# Fitting a helical minibinder to Ribonuclease S-4

A surface that mixes hydrocarbon with charge poses a chemical problem: covering nonpolar side chains releases water favorably, but covering charged ones is costly unless they find new partners. This site on Ribonuclease S-4, from Pyrus pyrifolia, has both, with isoleucines and lysines on its helices and a leucine near an aspartate in a loop.

Target sequence: FDYFQFTQQYQPAVCNSNPTPCNDPTDKLFTVHGLWPSNRNGPDPEKCKTTTMNSQKIGNMTAQLEIIWPNVLNRSDHVGFWEREWLKHGTCGYPTIKDDMHYLKTVIKMYITQKQNVSAILSKATIQPNGNNRSLVDIENAIRSGNNNTKPKFKCQKNTRTTTELVEVTLCSNRDLTKFINCPHGPPKGSRYFCPANVKY

Starting minibinder, 84 residues: QQEDYEDELFFFEYLAEFVKHFPDLSKERVRYYARTLRNFYRAFKKNPGSEQSKKAAKSAKKNLRKVNKYSSIYEKEDLEVLKE

A model of the two together, with the target as the first chain:
Amino acid sequence: FDYFQFTQQYQPAVCNSNPTPCNDPTDKLFTVHGLWPSNRNGPDPEKCKTTTMNSQKIGNMTAQLEIIWPNVLNRSDHVGFWEREWLKHGTCGYPTIKDDMHYLKTVIKMYITQKQNVSAILSKATIQPNGNNRSLVDIENAIRSGNNNTKPKFKCQKNTRTTTELVEVTLCSNRDLTKFINCPHGPPKGSRYFCPANVKY
Amino acid sequence: QQEDYEDELFFFEYLAEFVKHFPDLSKERVRYYARTLRNFYRAFKKNPGSEQSKKAAKSAKKNLRKVNKYSSIYEKEDLEVLKE
Repeated sequence: FDYFQFTQQYQPAVCNSNPTPCNDPTDKLFTVHGLWPSNRNGPDPEKCKTTTMNSQKIGNMTAQLEIIWPNVLNRSDHVGFWEREWLKHGTCGYPTIKDDMHYLKTVIKMYITQKQNVSAILSKATIQPNGNNRSLVDIENAIRSGNNNTKPKFKCQKNTRTTTELVEVTLCSNRDLTKFINCPHGPPKGSRYFCPANVKY
Repeated sequence: QQEDYEDELFFFEYLAEFVKHFPDLSKERVRYYARTLRNFYRAFKKNPGSEQSKKAAKSAKKNLRKVNKYSSIYEKEDLEVLKE
């Protein structure tokens, strides 16, 4: 793999894109979707090892992970979400990601300690989640101010024929997780995930 | 068993900053954050032998006080921690 995608998802938008409604109240927050070893060219790696997560070792990280990395669609099974992200993506991050617990701790460090929380970055730039249309350029500029001026990746979805909402923001990092890089790809034009010049947030 | 609780210290500040800057949080969410801070405080108080554990306990308590102040929500259990 060539680089990492660190993807955060907007909880209300995750609920809107699911055919089964969310039953629990969702806060207007970006939380972690995953950390993904990725290729600039060709398919991203998946399921590189069969080693399952030893969830008994999560320990003190549980309280932190439930807040920053919730299973938005099923809040009774956060562990199942973390296990699936580990098996699909985390297993492909060696040697940068050494094991399952290191995968979880790395996400905590990125989101909390390194302050790569998209909600906080946008709030600092005075872009509050109020459901109105927002300039994608303004959102991008705010993200760049928080990540050493590197280009993020955006994923959107249509709410109606005339309205599109922001669903995900991806920050990209080098293979060693020591430096943010420009995200090499975004959704192609005409894709259902393409973000227009104005997006609902 | 690392001596550095850096992630936890940032996490306690993150919870308080969130309550301060996101007024749309439900009361249930704010109480969950306060309970999380109480639980960390109690865990670090059980291991009083290191300066890092003492620092972490003080930070959890400080940020619990901030959560109470910013939300105006004062649970009985919060007040018990704050007077220790």

Each variant in this ranked series is made from the best design so far and compared with it. However plausible they seem, all structures and binding effects here are predictions, not measurements.

## The two helices and their connecting loop

Relative to the starting design, Y32L makes the predicted interaction neither stronger nor weaker. Tyr32, on the binder's second helix, hydrogen bonds to target Glu66 and rests against Ile67. Leucine gives up the bond and only grazes Ile67, while new hydrogen bonds from binder Glu8 and Tyr14 may compensate. The substitution is not kept.

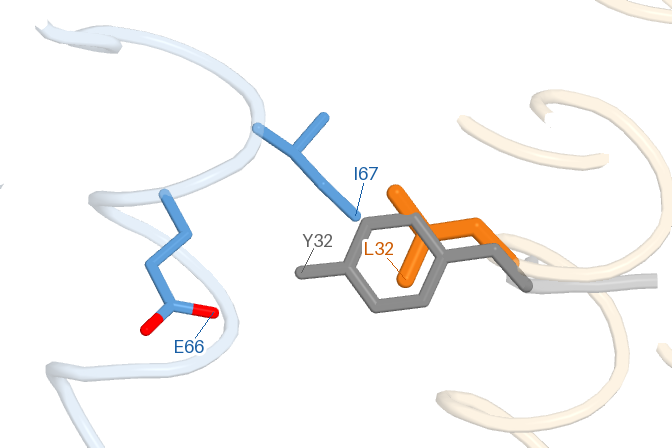
Y32L, with the old side chain in gray, the new one in orange, and target Glu66 and Ile67 in blue. Dashes in these pictures mark polar contacts in a single prediction; the text counts only contacts that most of the models share.

Swapping in H21Y is expected to leave an equally good binder. His21, on the binder's first helix, scarcely reaches target Gln128, and tyrosine only brushes Gln128 and Ser123. Neither ring seems engaged enough to matter, and histidine stays.

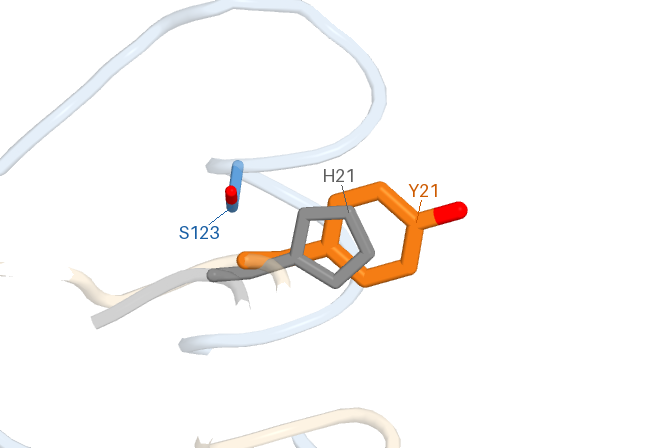
H21Y beside target Ser123.

With D7I, the modelled binder appears to bind more tightly. Asp7, on its first helix, forms salt bridges with target Lys105 and Lys109, touches Ile108 and hydrogen bonds to Thr113. Isoleucine instead lies against both lysines, while binder Glu3 and Asp4 take over the salt bridges. Lysine has a hydrocarbon stem beneath its charged tip, so this arrangement plausibly satisfies both parts. D7I is carried forward.

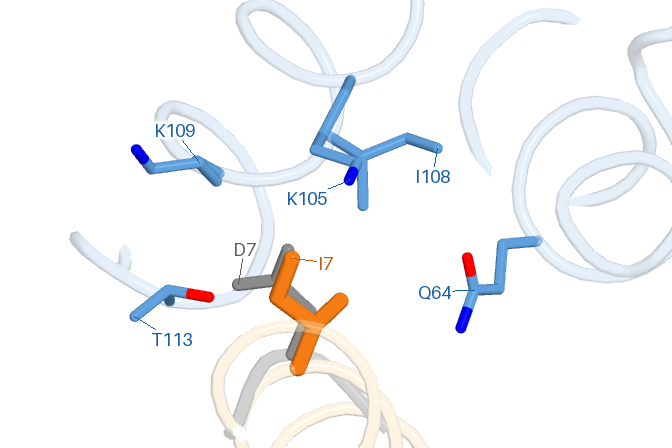
D7I among target Gln64, Lys105, Ile108, Lys109 and Thr113.

If you make F22D, predicted binding goes down sharply. Phe22, in the binder's connecting loop, nestles among target Leu29, Ser119, Ser123 and Pro129. Aspartate loses these contacts and just skims Lys28. A carboxylate is expensive to strip of water, which probably keeps it out of this uncharged patch. Phenylalanine is retained.

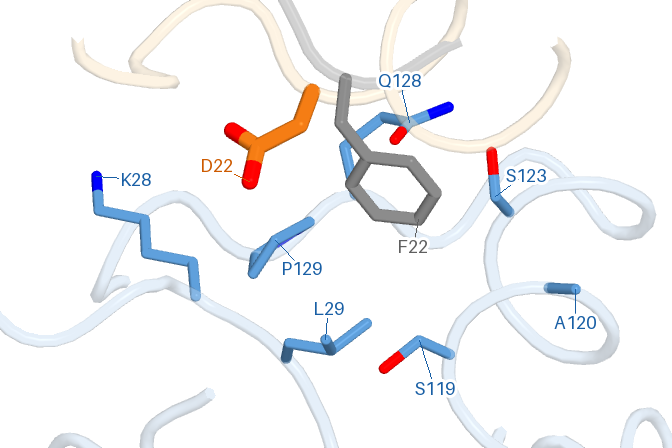
F22D with target Lys28, Leu29, Ser119, Ser123 and Pro129.

With I7Y in place, the binder is predicted to fall far short of the best design so far. Binder Ile7 fits against target Lys105 and Lys109, but the tyrosine variant yields no reliable placement on the target. The ring may be too bulky here, though there are no trustworthy contacts to confirm it. Isoleucine stays.

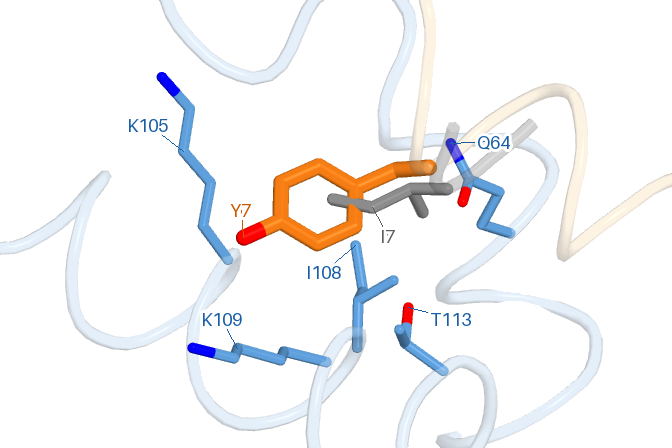
I7Y with target Lys105, Ile108 and Lys109.

In simulations of the complex, the F11Q variant binds far less favorably than the best design so far. Phe11, on the binder's first helix, covers target Gln64, Ile67 and Ile112. With glutamine, the binding arrangement becomes uncertain. A polar amide is presumably a poor partner for the isoleucines, and the variant is set aside.

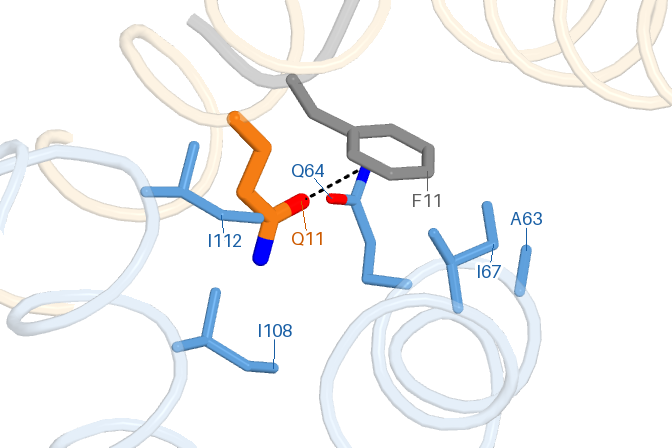
F11Q with target Gln64, Ile67 and Ile112.

Relative to the best design so far, which now carries D7I, Y32L makes the predicted interaction stronger. The hydrogen bond to target Glu66 is again lost, but this time leucine settles against Ile67, and binder Tyr14 gains contact with target Ile112. Better nonpolar packing may explain why the same substitution fares differently in this background. Y32L is carried forward.

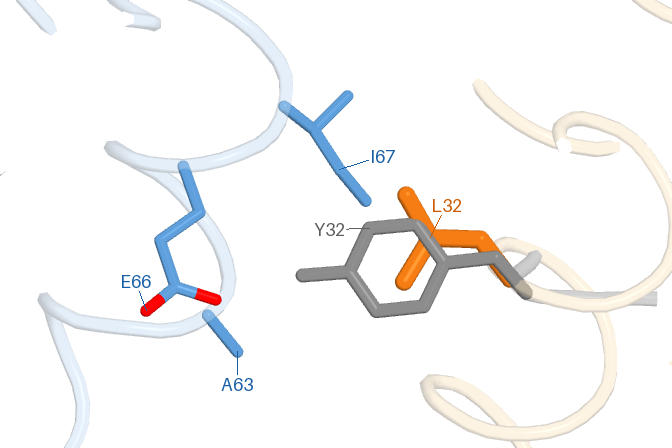
Y32L beside target Ala63, Glu66 and Ile67.

## Around target Leu29 and along the binder's first helix

Swapping in F22N and E75D together leaves predicted binding about the same. Binder Asn22 trades the ring's packing for a hydrogen bond to target Ser123, while binder loop position 75 makes no lasting contact with either side chain. Neither substitution is kept. The contrast with F22D suggests that charge was more damaging than loss of the ring, although the backgrounds differ.

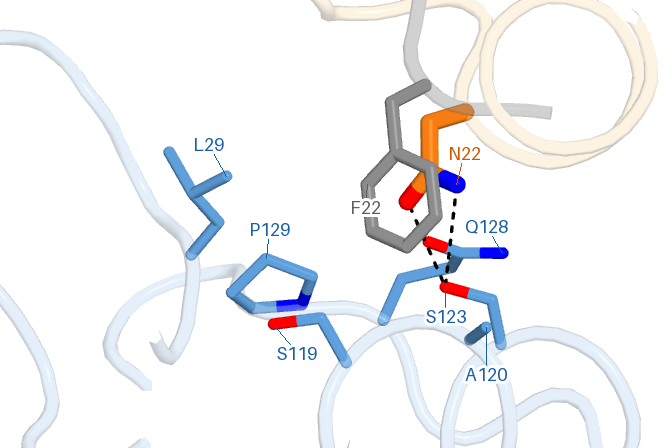
F22N among target Leu29, Ser119, Ser123 and Pro129.

With Q2E and F18T, both on the first helix, the binder appears in the model to hold the target more tightly. Binder position 2 has no steady contact before or after. Binder Phe18 touches target Leu29, Ser119 and Ala120, whereas threonine keeps only Leu29, which binder Arg29 now also reaches. These contacts do not clearly explain the gain, and neither substitution can be credited alone. Both are carried forward.

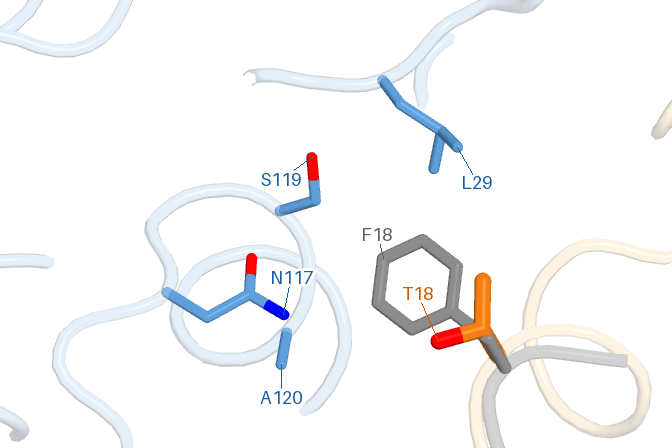
F18T with target Leu29, Asn117, Ser119 and Ala120.

If you make E8L and F22Y, computed binding stays put. On the binder's first helix, Leu8 rests on target Gln64, which glutamate hardly reached. Binder Tyr22 preserves the phenylalanine's contacts and adds a hydrogen bond to the backbone of target Ser119. That bond may merely repay the cost of dehydrating the hydroxyl. The pair is not adopted.

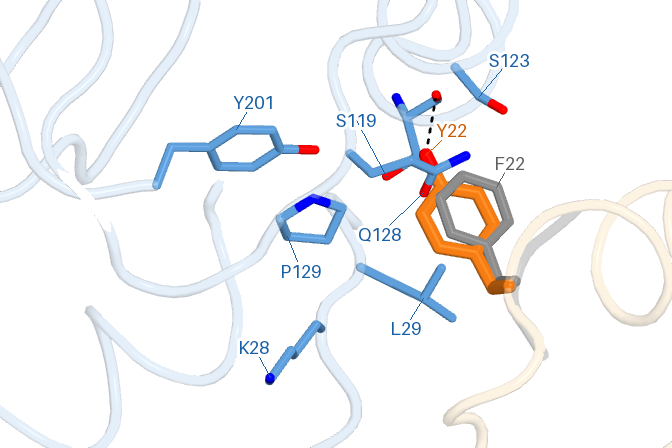
F22Y among target Leu29, Ser119, Ser123 and Pro129.

With T18L in place, the binder is predicted to match the best design so far. Threonine and leucine both contact target Leu29, so the extra hydrocarbon apparently finds little more to cover. Threonine remains.

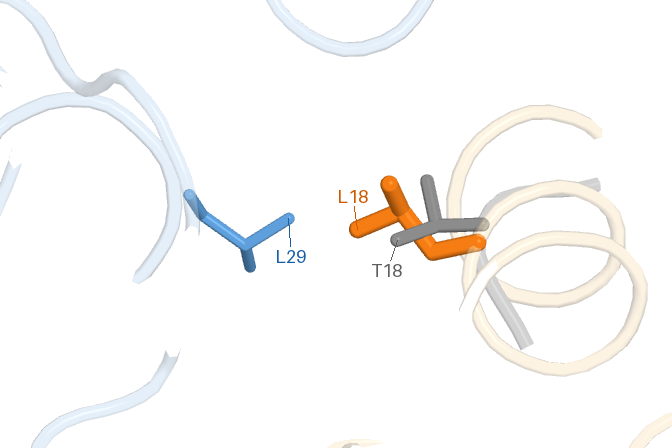
T18L beside target Leu29.

In simulations, the F10A variant binds about as favorably as the best design so far. Phe10, on the binder's first helix, leans on target Thr113 and Lys115, while alanine makes only glancing contact with Ile112 and Thr113. The ring stays, but it seems to contribute little against these more polar partners.

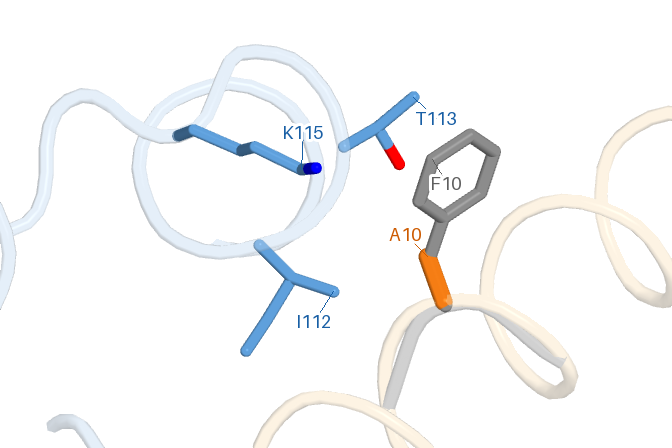
F10A with target Ile112, Thr113 and Lys115.

## The target's Asp27 loop and helical lysines

Relative to the best design so far, F22L with S26I makes the predicted interaction much weaker. In the binder's loop, Phe22 covers the patch around target Leu29, and Ser26 hydrogen bonds to target Asp27 through both backbone and side chain. The variant has no dependable bound structure and is dropped. Replacing a hydroxyl with hydrocarbon beside a carboxylate could be costly, but either substitution may be responsible.

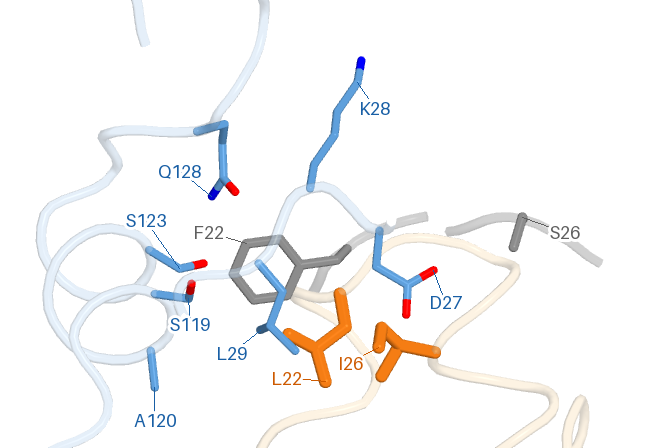
F22L and S26I with target Asp27, Leu29, Ser119 and Ser123.

Swapping in R29S is expected to leave the binder just as good. Arg29, on its second helix, lies against target Asp27 and Leu29 and forms a salt bridge with Asp27, but also sits near the target's positive Arg75. Serine simply hydrogen bonds to Asp27. Lost attraction and relieved repulsion may roughly cancel, and arginine is retained.

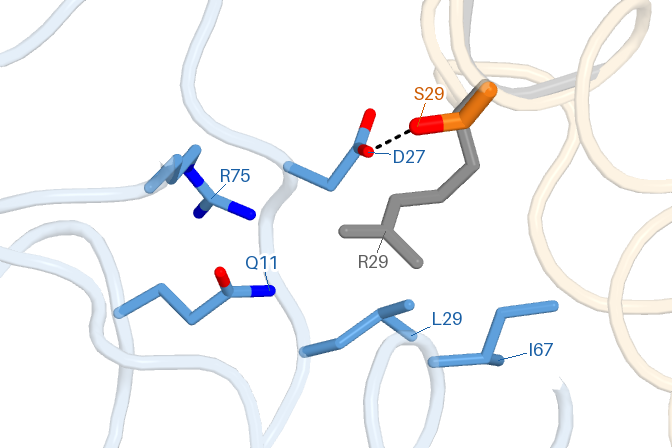
R29S with target Asp27, Leu29 and Arg75.

With S26N and Y33E, the modelled binder appears to bind far less tightly. Binder Asn26 keeps the backbone hydrogen bond to target Asp27 but loses serine's side-chain bond. On the binder's second helix, Glu33 still touches target Ile67, putting a charge where tyrosine offered a ring. Salt bridges from binder Glu3 to target Lys109 and binder Asp4 to target Lys105 also disappear. Any of these changes could contribute, and the pair is discarded.

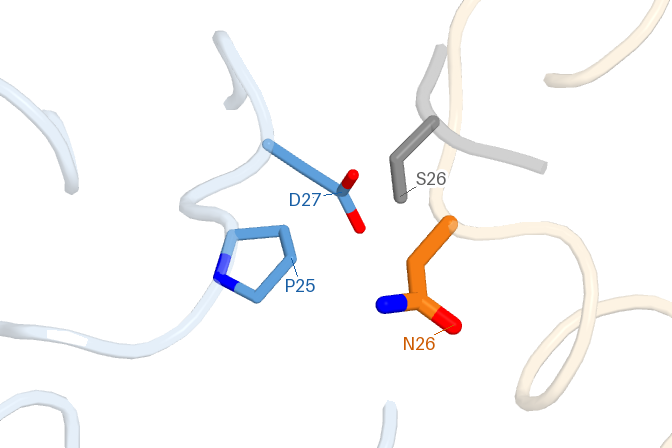
S26N beside target Pro25 and Asp27.

If you make F10D and R29T, predicted binding holds steady. Binder Asp10 replaces the ring's packing with a hydrogen bond to target Thr113. Binder Thr29 gives up the salt bridge but touches and hydrogen bonds to target Asp27. Neither is kept, though the result agrees with the tolerance seen for F10A and R29S.

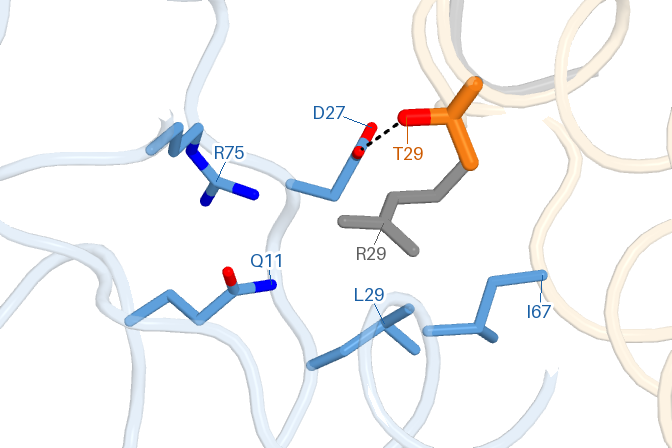
R29T with target Asp27, Leu29 and Arg75.

With E3R in place, the binder's computed binding matches that of the best design so far. Glu3, early in its first helix, forms salt bridges with target Lys105 and Lys109, whereas arginine hydrogen bonds to target Asn60. Binder Asp4 still pairs with target Lys105 and now also lies against it, perhaps cushioning the charge reversal. Glutamate stays.

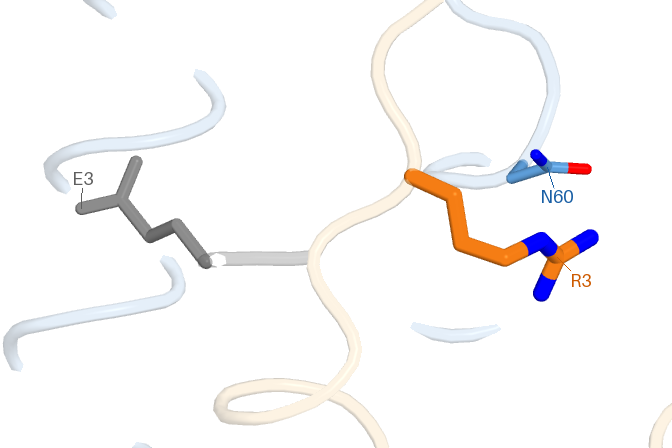
E3R near target Asn60, with the old binder laid onto the new pose.

## What the site asks of a binder

The best design overall carries Q2E, D7I, F18T and Y32L, and is predicted to bind far better than the start.

Final sequence: QEEDYEIELFFFEYLAETVKHFPDLSKERVRLYARTLRNFYRAFKKNPGSEQSKKAAKSAKKNLRKVNKYSSIYEKEDLEVLKE

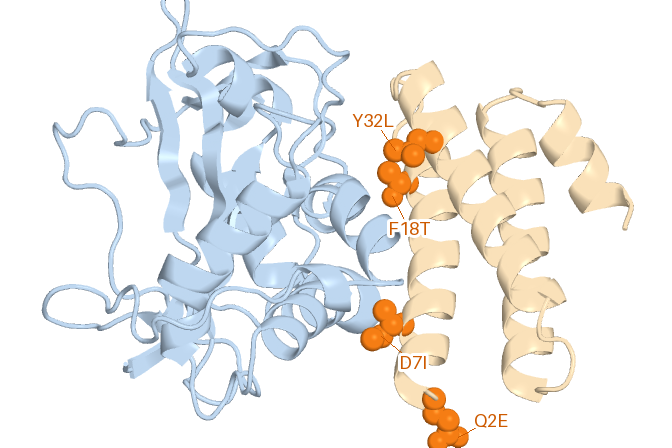
The whole final complex, with the target in pale blue, the binder in pale orange, and side chains that differ from the start as orange spheres.

The predictions favor a nonpolar center, with binder Phe11 over target Ile67 and Ile112, and binder Leu15, Leu32 and Tyr33 also gathered around target Ile67. At binder position 7 they favor isoleucine against the target's lysines, with acidic neighbors available for salt bridges. In the binder's loop, they support an uncharged residue at 22 (phenylalanine, tyrosine or asparagine) and serine at 26 facing target Asp27. The evidence for positions 26 and 33, like that for binder Glu2 and Thr18 over the starting residues, comes only from paired substitutions.

Binder positions 3, 10, 18, 21 and 29 each accept alternatives with little predicted change. The choices to avoid are a polar side chain at 11, a bulky ring at 7, a negative charge at 22 and, more tentatively, a charge at 33 or loss of the hydroxyl at 26.